# Editing a minibinder against a putative pre-16S rRNA nuclease

The target is a putative pre-16S rRNA nuclease from Betaproteobacteria, possibly one domain of it.

Target sequence: MSYSGTCVSVVIGIDYGLRRTGIAIGNHITQTARPLKTLIADKRLRLLDLLEPIIAEWQPDTIVLGLPSHPDGAEHEMTRAARNLARALEKRFNTPVMLIDERYSSVDSGGDDAKAAAVILQRFLQQTS

Starting 89-residue minibinder: MKIVLFLKDKNGEEVRVLIKLEKGKFTTKPEISIEELGELLRNQKGEEAIKSFERLLKALKKEEEKFKKDKNFKKFVKFLEERIKELKQ

Folding the sequences together gives this model.
């Protein structure tokens, strides 16, 4: 439980990218996270469509959306895109979205977007326990 | 309360189980017998399994009064307690 007053247990983690977006699934109670899949989408609407069956399957209590960890230059645009995505996710799925700053989290994923999402989610779970 | 478990089957392949504790009932997705779930617990090993199971047991004990009449809830708690004990040997 990361916030007083509610039991938040199932969490979907999203590592948003312009073309490739990593998805992870996790749980506050066990403090465990796992890569789930990489989604290929270059448009927000397409990404939301691809997320729909995942959200339906797992029924998360919260979505954690990582801010881009890429070097300078595109950071401003990606941060704005992430905030826009967070609003779209909340509207589409009626699920709270938490943005987290993961500018350094992707270094050890070996280029696997789903594993990067799992690292981001794992860090979130450990901070909120 | 919802819980997702990441369990290994006998072949080492990961099985992901969503447990729901709602309205006095213990249910799973995918639907598996409590005996099958117990066998999956027995395949878990190592320090991370112990930590995860201990956190889970603590959470389930807090809900025990709400679900004490559900046979599957009671069996799951017992299986979990036994597995934690075995892992600490």
């Amino acid at each position: 439980m990361s916030y007083s007053g509610t039991c938040v247990s199932v969490v979907i983690g999203i590592d948003y990218g312009l073309r490739r977006t990593g998805i992870a699934i996790g749980n506050h109670i066990t403090q465990t996270a796992r890569p789930l899949k990489t989604l290929i989408a270059d448009k927000r609407l397409r990404l939301l469509d691809l997320l729909e069956p995942i959200i339906a399957e797992w029924q998360p209590d919260t979505i954690v959306l990582g801010l881009p960890s890429h070097p300078d230059g595109a950071e401003h645009e990606m941060t704005r895109a992430a905030r826009n995505l967070a609003r779209a996710l909340e509207k589409r799925f009626n699920t709270p979205v938490m943005l987290i700053d993961e500018r350094y989290s992707s270094v050890d994923s070996g280029g696997d977007d789903a594993k990067a999402a799992a690292v981001i989610l794992q860090r979130f779970l450990q901070q909120t326990s | 309360m919802k819980i997702v478990l990441f369990l290994k089957d006998k072949n080492g392949e990961e099985v992901r189980v969503l447990i729901k504790l709602e309205k006095g009932k213990f249910t799973t997705k995918p639907e598996i017998s409590i005996e099958e779930l117990g066998e999956l617990l027995r395949n878990q090993k190592g320090e991370e399994a112990i930590k995860s199971f201990e956190r889970l047991l603590k959470a389930l004990k807090k809900e025990e009064e709400k679900f004490k009449k559900d046979k599957n809830f009671k069996k799951f708690v017992k299986f979990l307690e036994e597995r934690i004990k075995e892992l600490k040997q």

All structures and outcomes here are computed predictions, with no experimental check.

The binder's first strand lies along the target, with K2 hydrogen-bonding to the target's S9 backbone and V4 and F6 resting against its I25. From the second strand, E14 pairs with target R34, while R16 and L18 lean on target W58. The second helix covers target I29, T30 and Q31. Each variant is built on the best design so far, called the template, and compared with it.

## 1. I3F/L56H

I3F/L56H is predicted to be strongly advantageous. Binder I3, in the first strand, and L56, in the second helix, only graze the target. Their replacements both settle against target I29, and H56 also hydrogen-bonds to target N27. Better coverage of a hydrophobic side chain plus a polar contact could explain the gain, though neither edit is tested alone. This variant becomes the template.

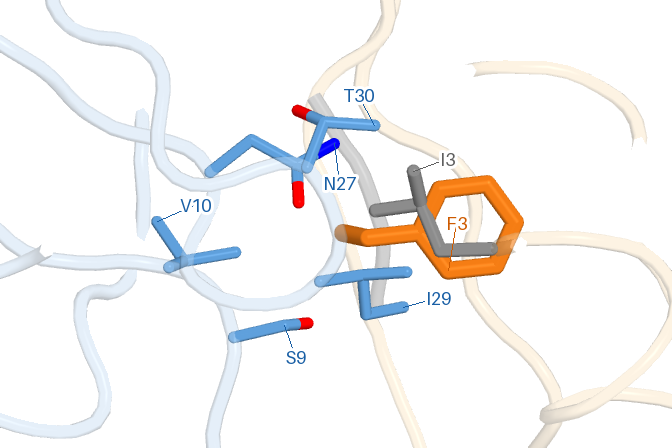
I3F near target N27 and I29, with the old side chain gray, the new one orange and target residues blue. The close-ups each come from a single predicted structure, whose polar contacts are dashed; the text follows the consensus of the predictions, so the two can differ.

## 2. R16L/R55K

R16L/R55K is predicted to be tolerated, with essentially no change. Binder L16 still touches target W58 but cannot make arginine's hydrogen bond to the target's P35 backbone. K55 stays against target I29 while giving up hydrogen bonds to T30 and Q31. Those bonds seem dispensable here, and the template stays.

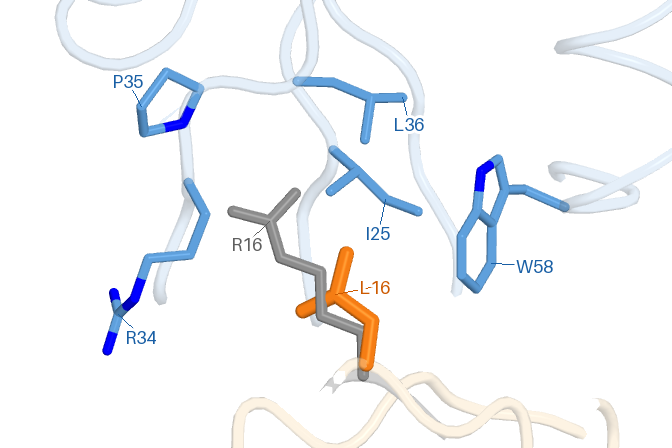
R16L with target P35, L36 and W58.

## 3. F3L/E14K

Predicted binding is much weaker with F3L/E14K. Binder L3 still reaches target I29, but K14 loses both the salt bridge and the packing that glutamate has with target R34. Placing a positive charge beside an arginine is a plausible cause, although the smaller side chain at position 3 may contribute.

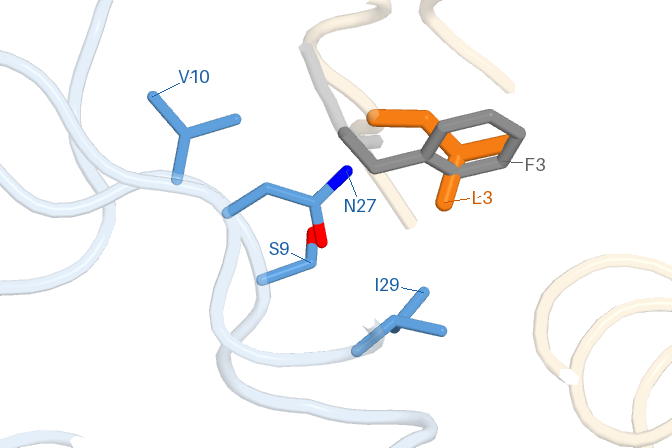
F3L with target V10, N27 and I29.

## 4. K2F/F6D

K2F/F6D is predicted to destabilize the complex severely, leaving no reliable binding arrangement. In the template, K2 forms a salt bridge with target D61, and F6 lies across target I25, G26, T32 and R34. The edits remove that charge pairing and put a carboxylate where a nonpolar ring sits; either could be costly.

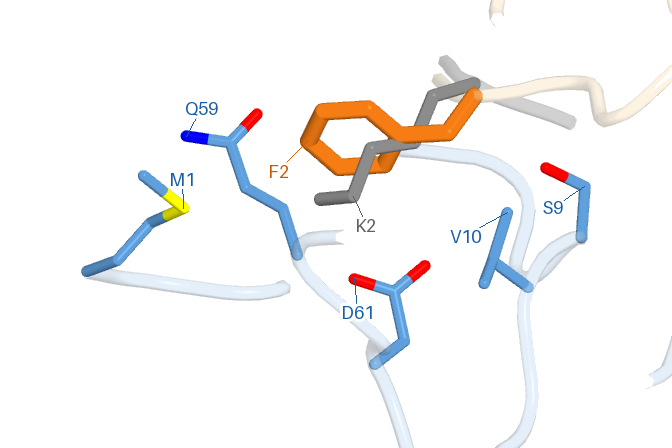
K2F with target S9, Q59 and D61.

## 5. R55K/H56L

R55K/H56L is predicted to be very damaging. Binder K55 retains a hydrogen bond to target Q31 but loses its hold on I29 and T30. L56 touches target I29 yet cannot hydrogen-bond to N27. Since R55K is tolerated alongside R16L in variant 2, suspicion falls on losing the histidine.

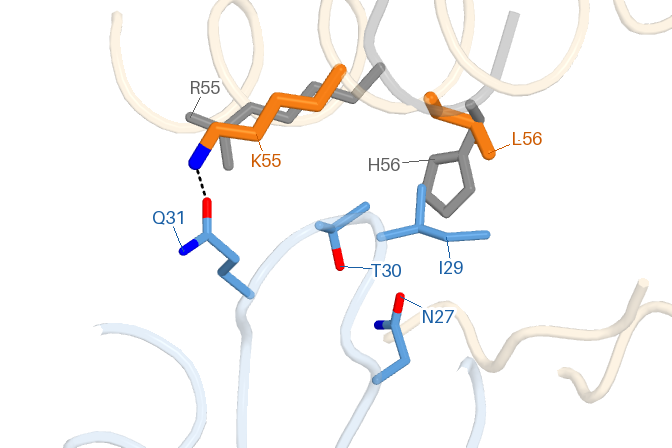
R55K/H56L with target N27, I29, T30 and Q31.

## 6. F6Y/E14Q

With F6Y/E14Q, predicted binding is far weaker, and the binder's placement becomes uncertain. Both template residues contact target R34. Glutamine removes the charge needed for the salt bridge, while tyrosine adds a hydroxyl that the site around target I25 may not accommodate. These modest changes cannot be judged separately.

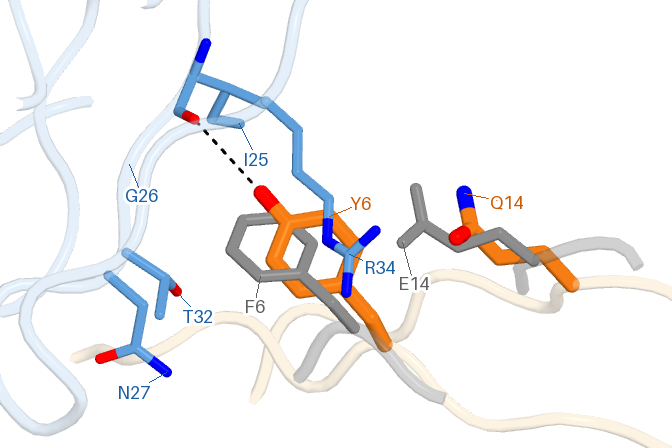
F6Y/E14Q with target I25, T32 and R34.

## 7. V4M/A59L

V4M/A59L is predicted to destabilize the complex greatly. Binder M4 keeps valine's contacts with target I25 and W58 and its backbone hydrogen bond to N27, but loses V10. In the helix, L59 reaches target I29 better than alanine does. These contacts hardly explain so large a drop; perhaps flexible methionine suits the strand less than compact, branched valine.

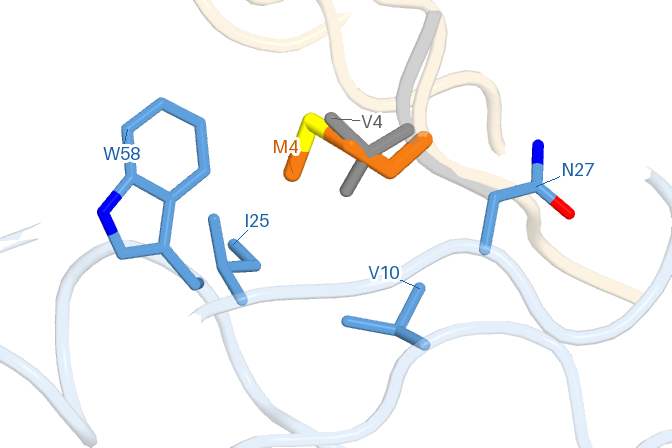
V4M with target V10, I25, N27 and W58.

## 8. E14K/K62W

E14K/K62W is predicted to be highly damaging, with no dependable docked structure. Binder K62, in the second helix, has no lasting target contact to lose, whereas E14K again reverses the charge facing target R34. That reversal is the likelier problem, though the bulky tryptophan could also interfere.

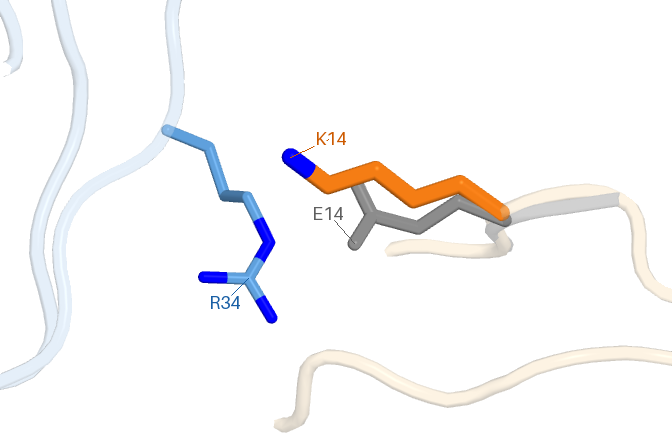
E14K near target R34, with the variant laid onto the earlier design's pose.

## 9. E14K/L18F

Predicted binding is much weaker for E14K/L18F, and its position on the target is unresolved. The edits remove the acid paired with target R34 and enlarge the leucine resting on target W58. Because E14K accompanies large losses elsewhere, this says little about phenylalanine at binder position 18.

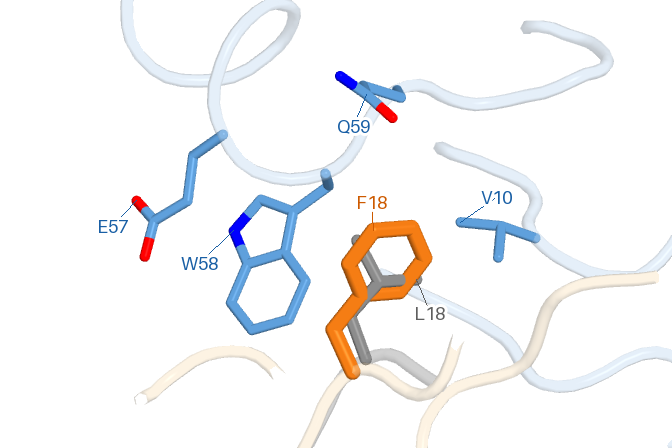
L18F with target E57, W58 and Q59.

## 10. K2I/E14D

K2I/E14D is predicted to be damaging. Binder I2 merely brushes the target, losing lysine's salt bridge to D61 and the hydrogen bonds to S9 and Q59. D14 keeps the negative charge but no longer holds target R34, suggesting that glutamate's extra reach matters too.

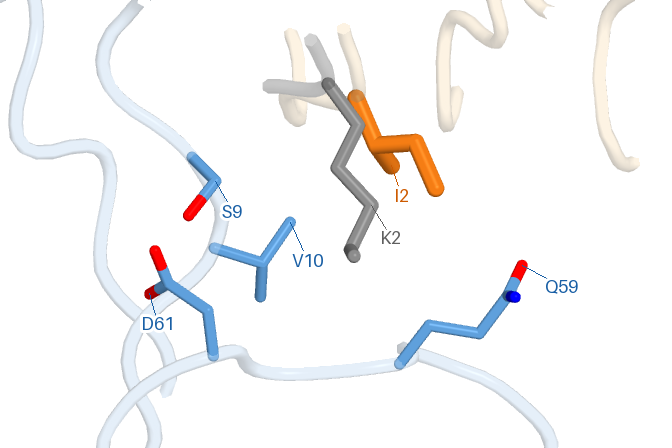
K2I with target S9, V10, Q59 and D61.

## 11. F6W/S52N

F6W/S52N is predicted to destabilize the complex substantially. Binder W6 keeps phenylalanine's partners and adds target N27, while N52, in the helix, sits closer against target T30 than serine does. However, V4 loses target V10, E14 stops packing against R34, and binder K29 loses a hydrogen bond to target A56. The larger ring may be displacing its neighbours.

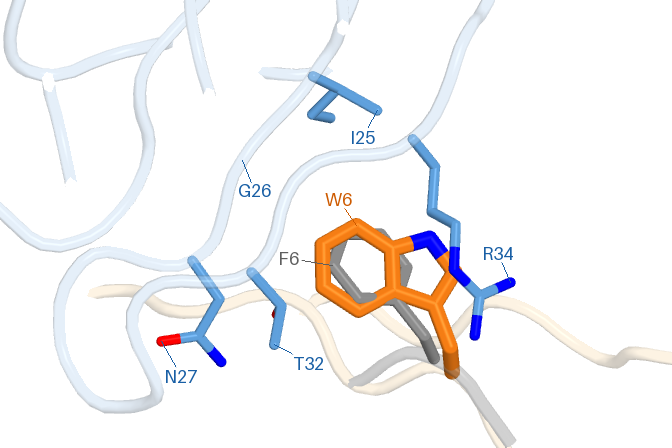
F6W with target I25, G26, N27, T32 and R34.

## 12. V4E/R16Y

V4E/R16Y makes predicted binding far weaker and gives no trustworthy arrangement. Binder V4 normally nestles among target V10, I25 and W58, where a charge would probably be unfavorable. Tyrosine also replaces the flexible R16 beside W58 with a rigid ring, so both edits may contribute.

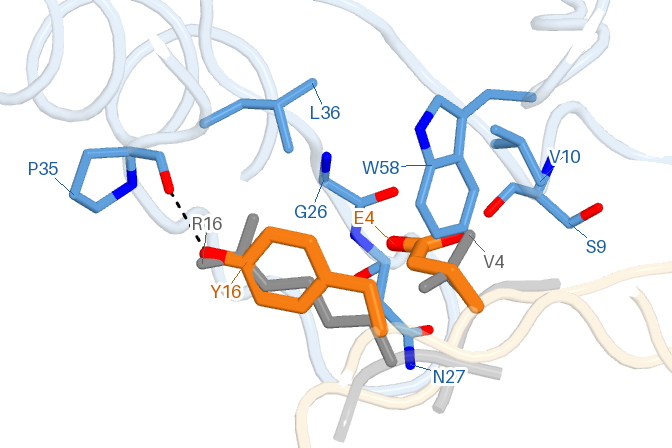
V4E/R16Y with target V10, N27, P35 and W58.

## 13. R16K/A59L

R16K/A59L is predicted to be advantageous. Binder K16 gives up the hydrogen bond to target P35 but lies against I25 and L36 as well as W58, presumably using its hydrocarbon stem. Binder L59 covers target I29, which alanine scarcely reaches, and R55 gains a hydrogen bond to the I29 backbone.

Both edits are carried into the new template, and they share the credit. A59L's presence here also points toward V4M as the trouble in variant 7.

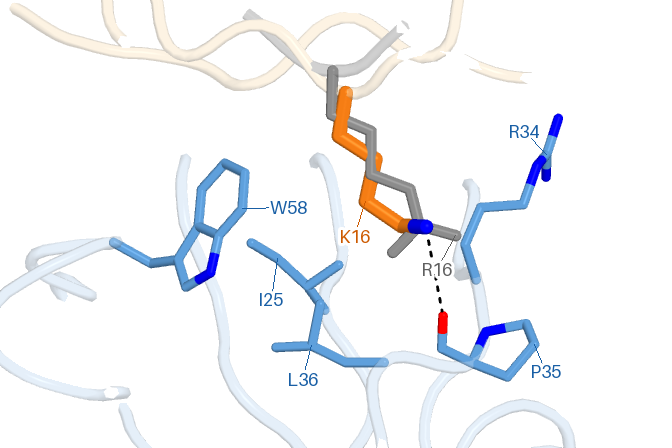
R16K with target I25, P35, L36 and W58.

## 14. L18I/R55Y

L18I/R55Y is predicted to be severely damaging, and the binder cannot be placed with confidence. Isoleucine moves the branch point of the side chain facing target W58. Tyrosine replaces an arginine that both lies against target I29 and hydrogen-bonds to its backbone. Either change could spoil the fit.

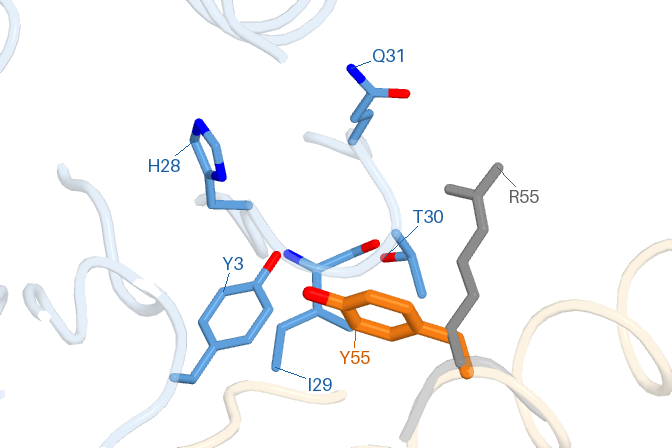
R55Y near target H28, I29, T30 and Q31, with the variant laid onto the earlier design's pose.

## 15. F3A/L59A

Predicted binding is weaker with F3A/L59A. Both alanines are too short to do more than graze target I29, and binder R55 loses its hydrogen bond there. Binder K2 also stops packing against target V10 and Q59. The result fits the idea that I29 benefits from sizeable nonpolar neighbours.

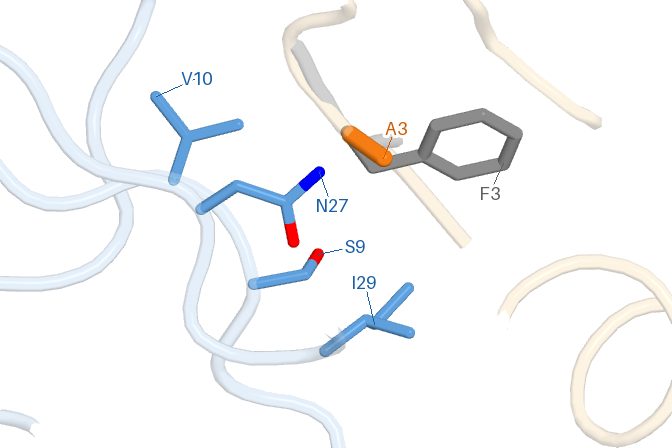
F3A with target S9, V10, N27 and I29.

## 16. K29N/L40M

K29N/L40M is predicted to be tolerated, with no clear gain or loss. In the binder's third strand, N29 trades lysine's packing against target E57 for a hydrogen bond to its backbone. Position 40, in the first helix, has no lasting target contact either way. The template is kept.

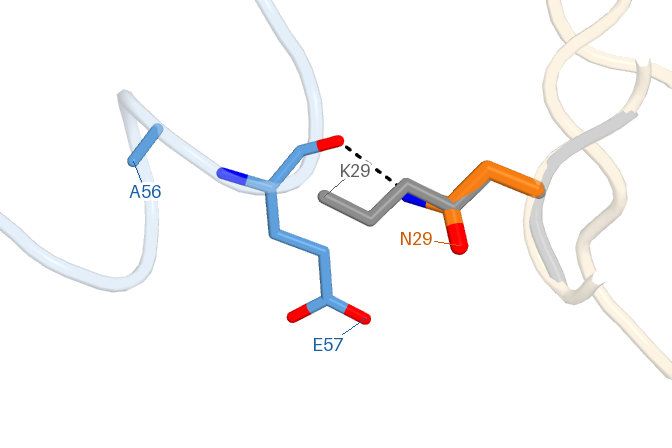
K29N with target A56 and E57.

## What the predictions favor for this target

The best design is variant 13, carrying I3F/R16K/L56H/A59L. Its modelled interface is confident, and its predicted binding is much stronger than the starting design's.

Final sequence: MKFVLFLKDKNGEEVKVLIKLEKGKFTTKPEISIEELGELLRNQKGEEAIKSFERHLKLLKKEEEKFKKDKNFKKFVKFLEERIKELKQ

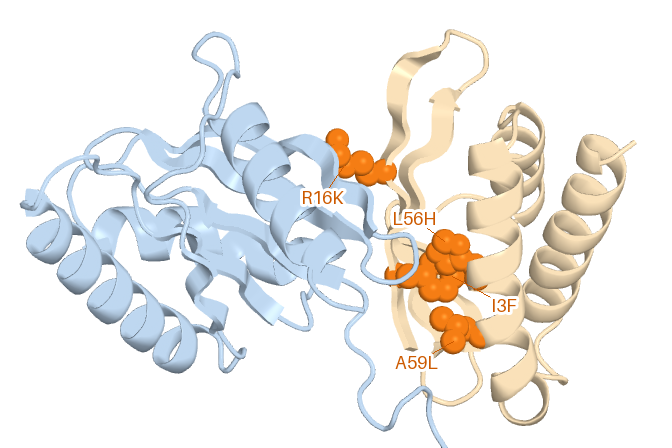
The final complex, with the target pale blue, the binder pale orange and side chains that differ from the start as orange spheres.

Because edits always come in pairs, single-position preferences remain inferences. The predictions favor surrounding target I29 with substantial side chains: binder F3 and L59 for nonpolar contact, and H56, which also hydrogen-bonds to target N27. The surface around target I25 and W58 appears to suit compact V4, an unmodified F6 ring, L18 and the long stem of K16.

Two charge pairs flank this packing: binder K2 with target D61, and binder E14 with target R34. Every variant altering either fares worse. Positions 29 and 40 seem more forgiving, and position 55 can accept lysine in at least one setting.

The changes to avoid are reversing, neutralizing or shortening E14, making position 2 nonpolar, putting acids or larger side chains at positions 4 and 6, and stripping back the residues around target I29.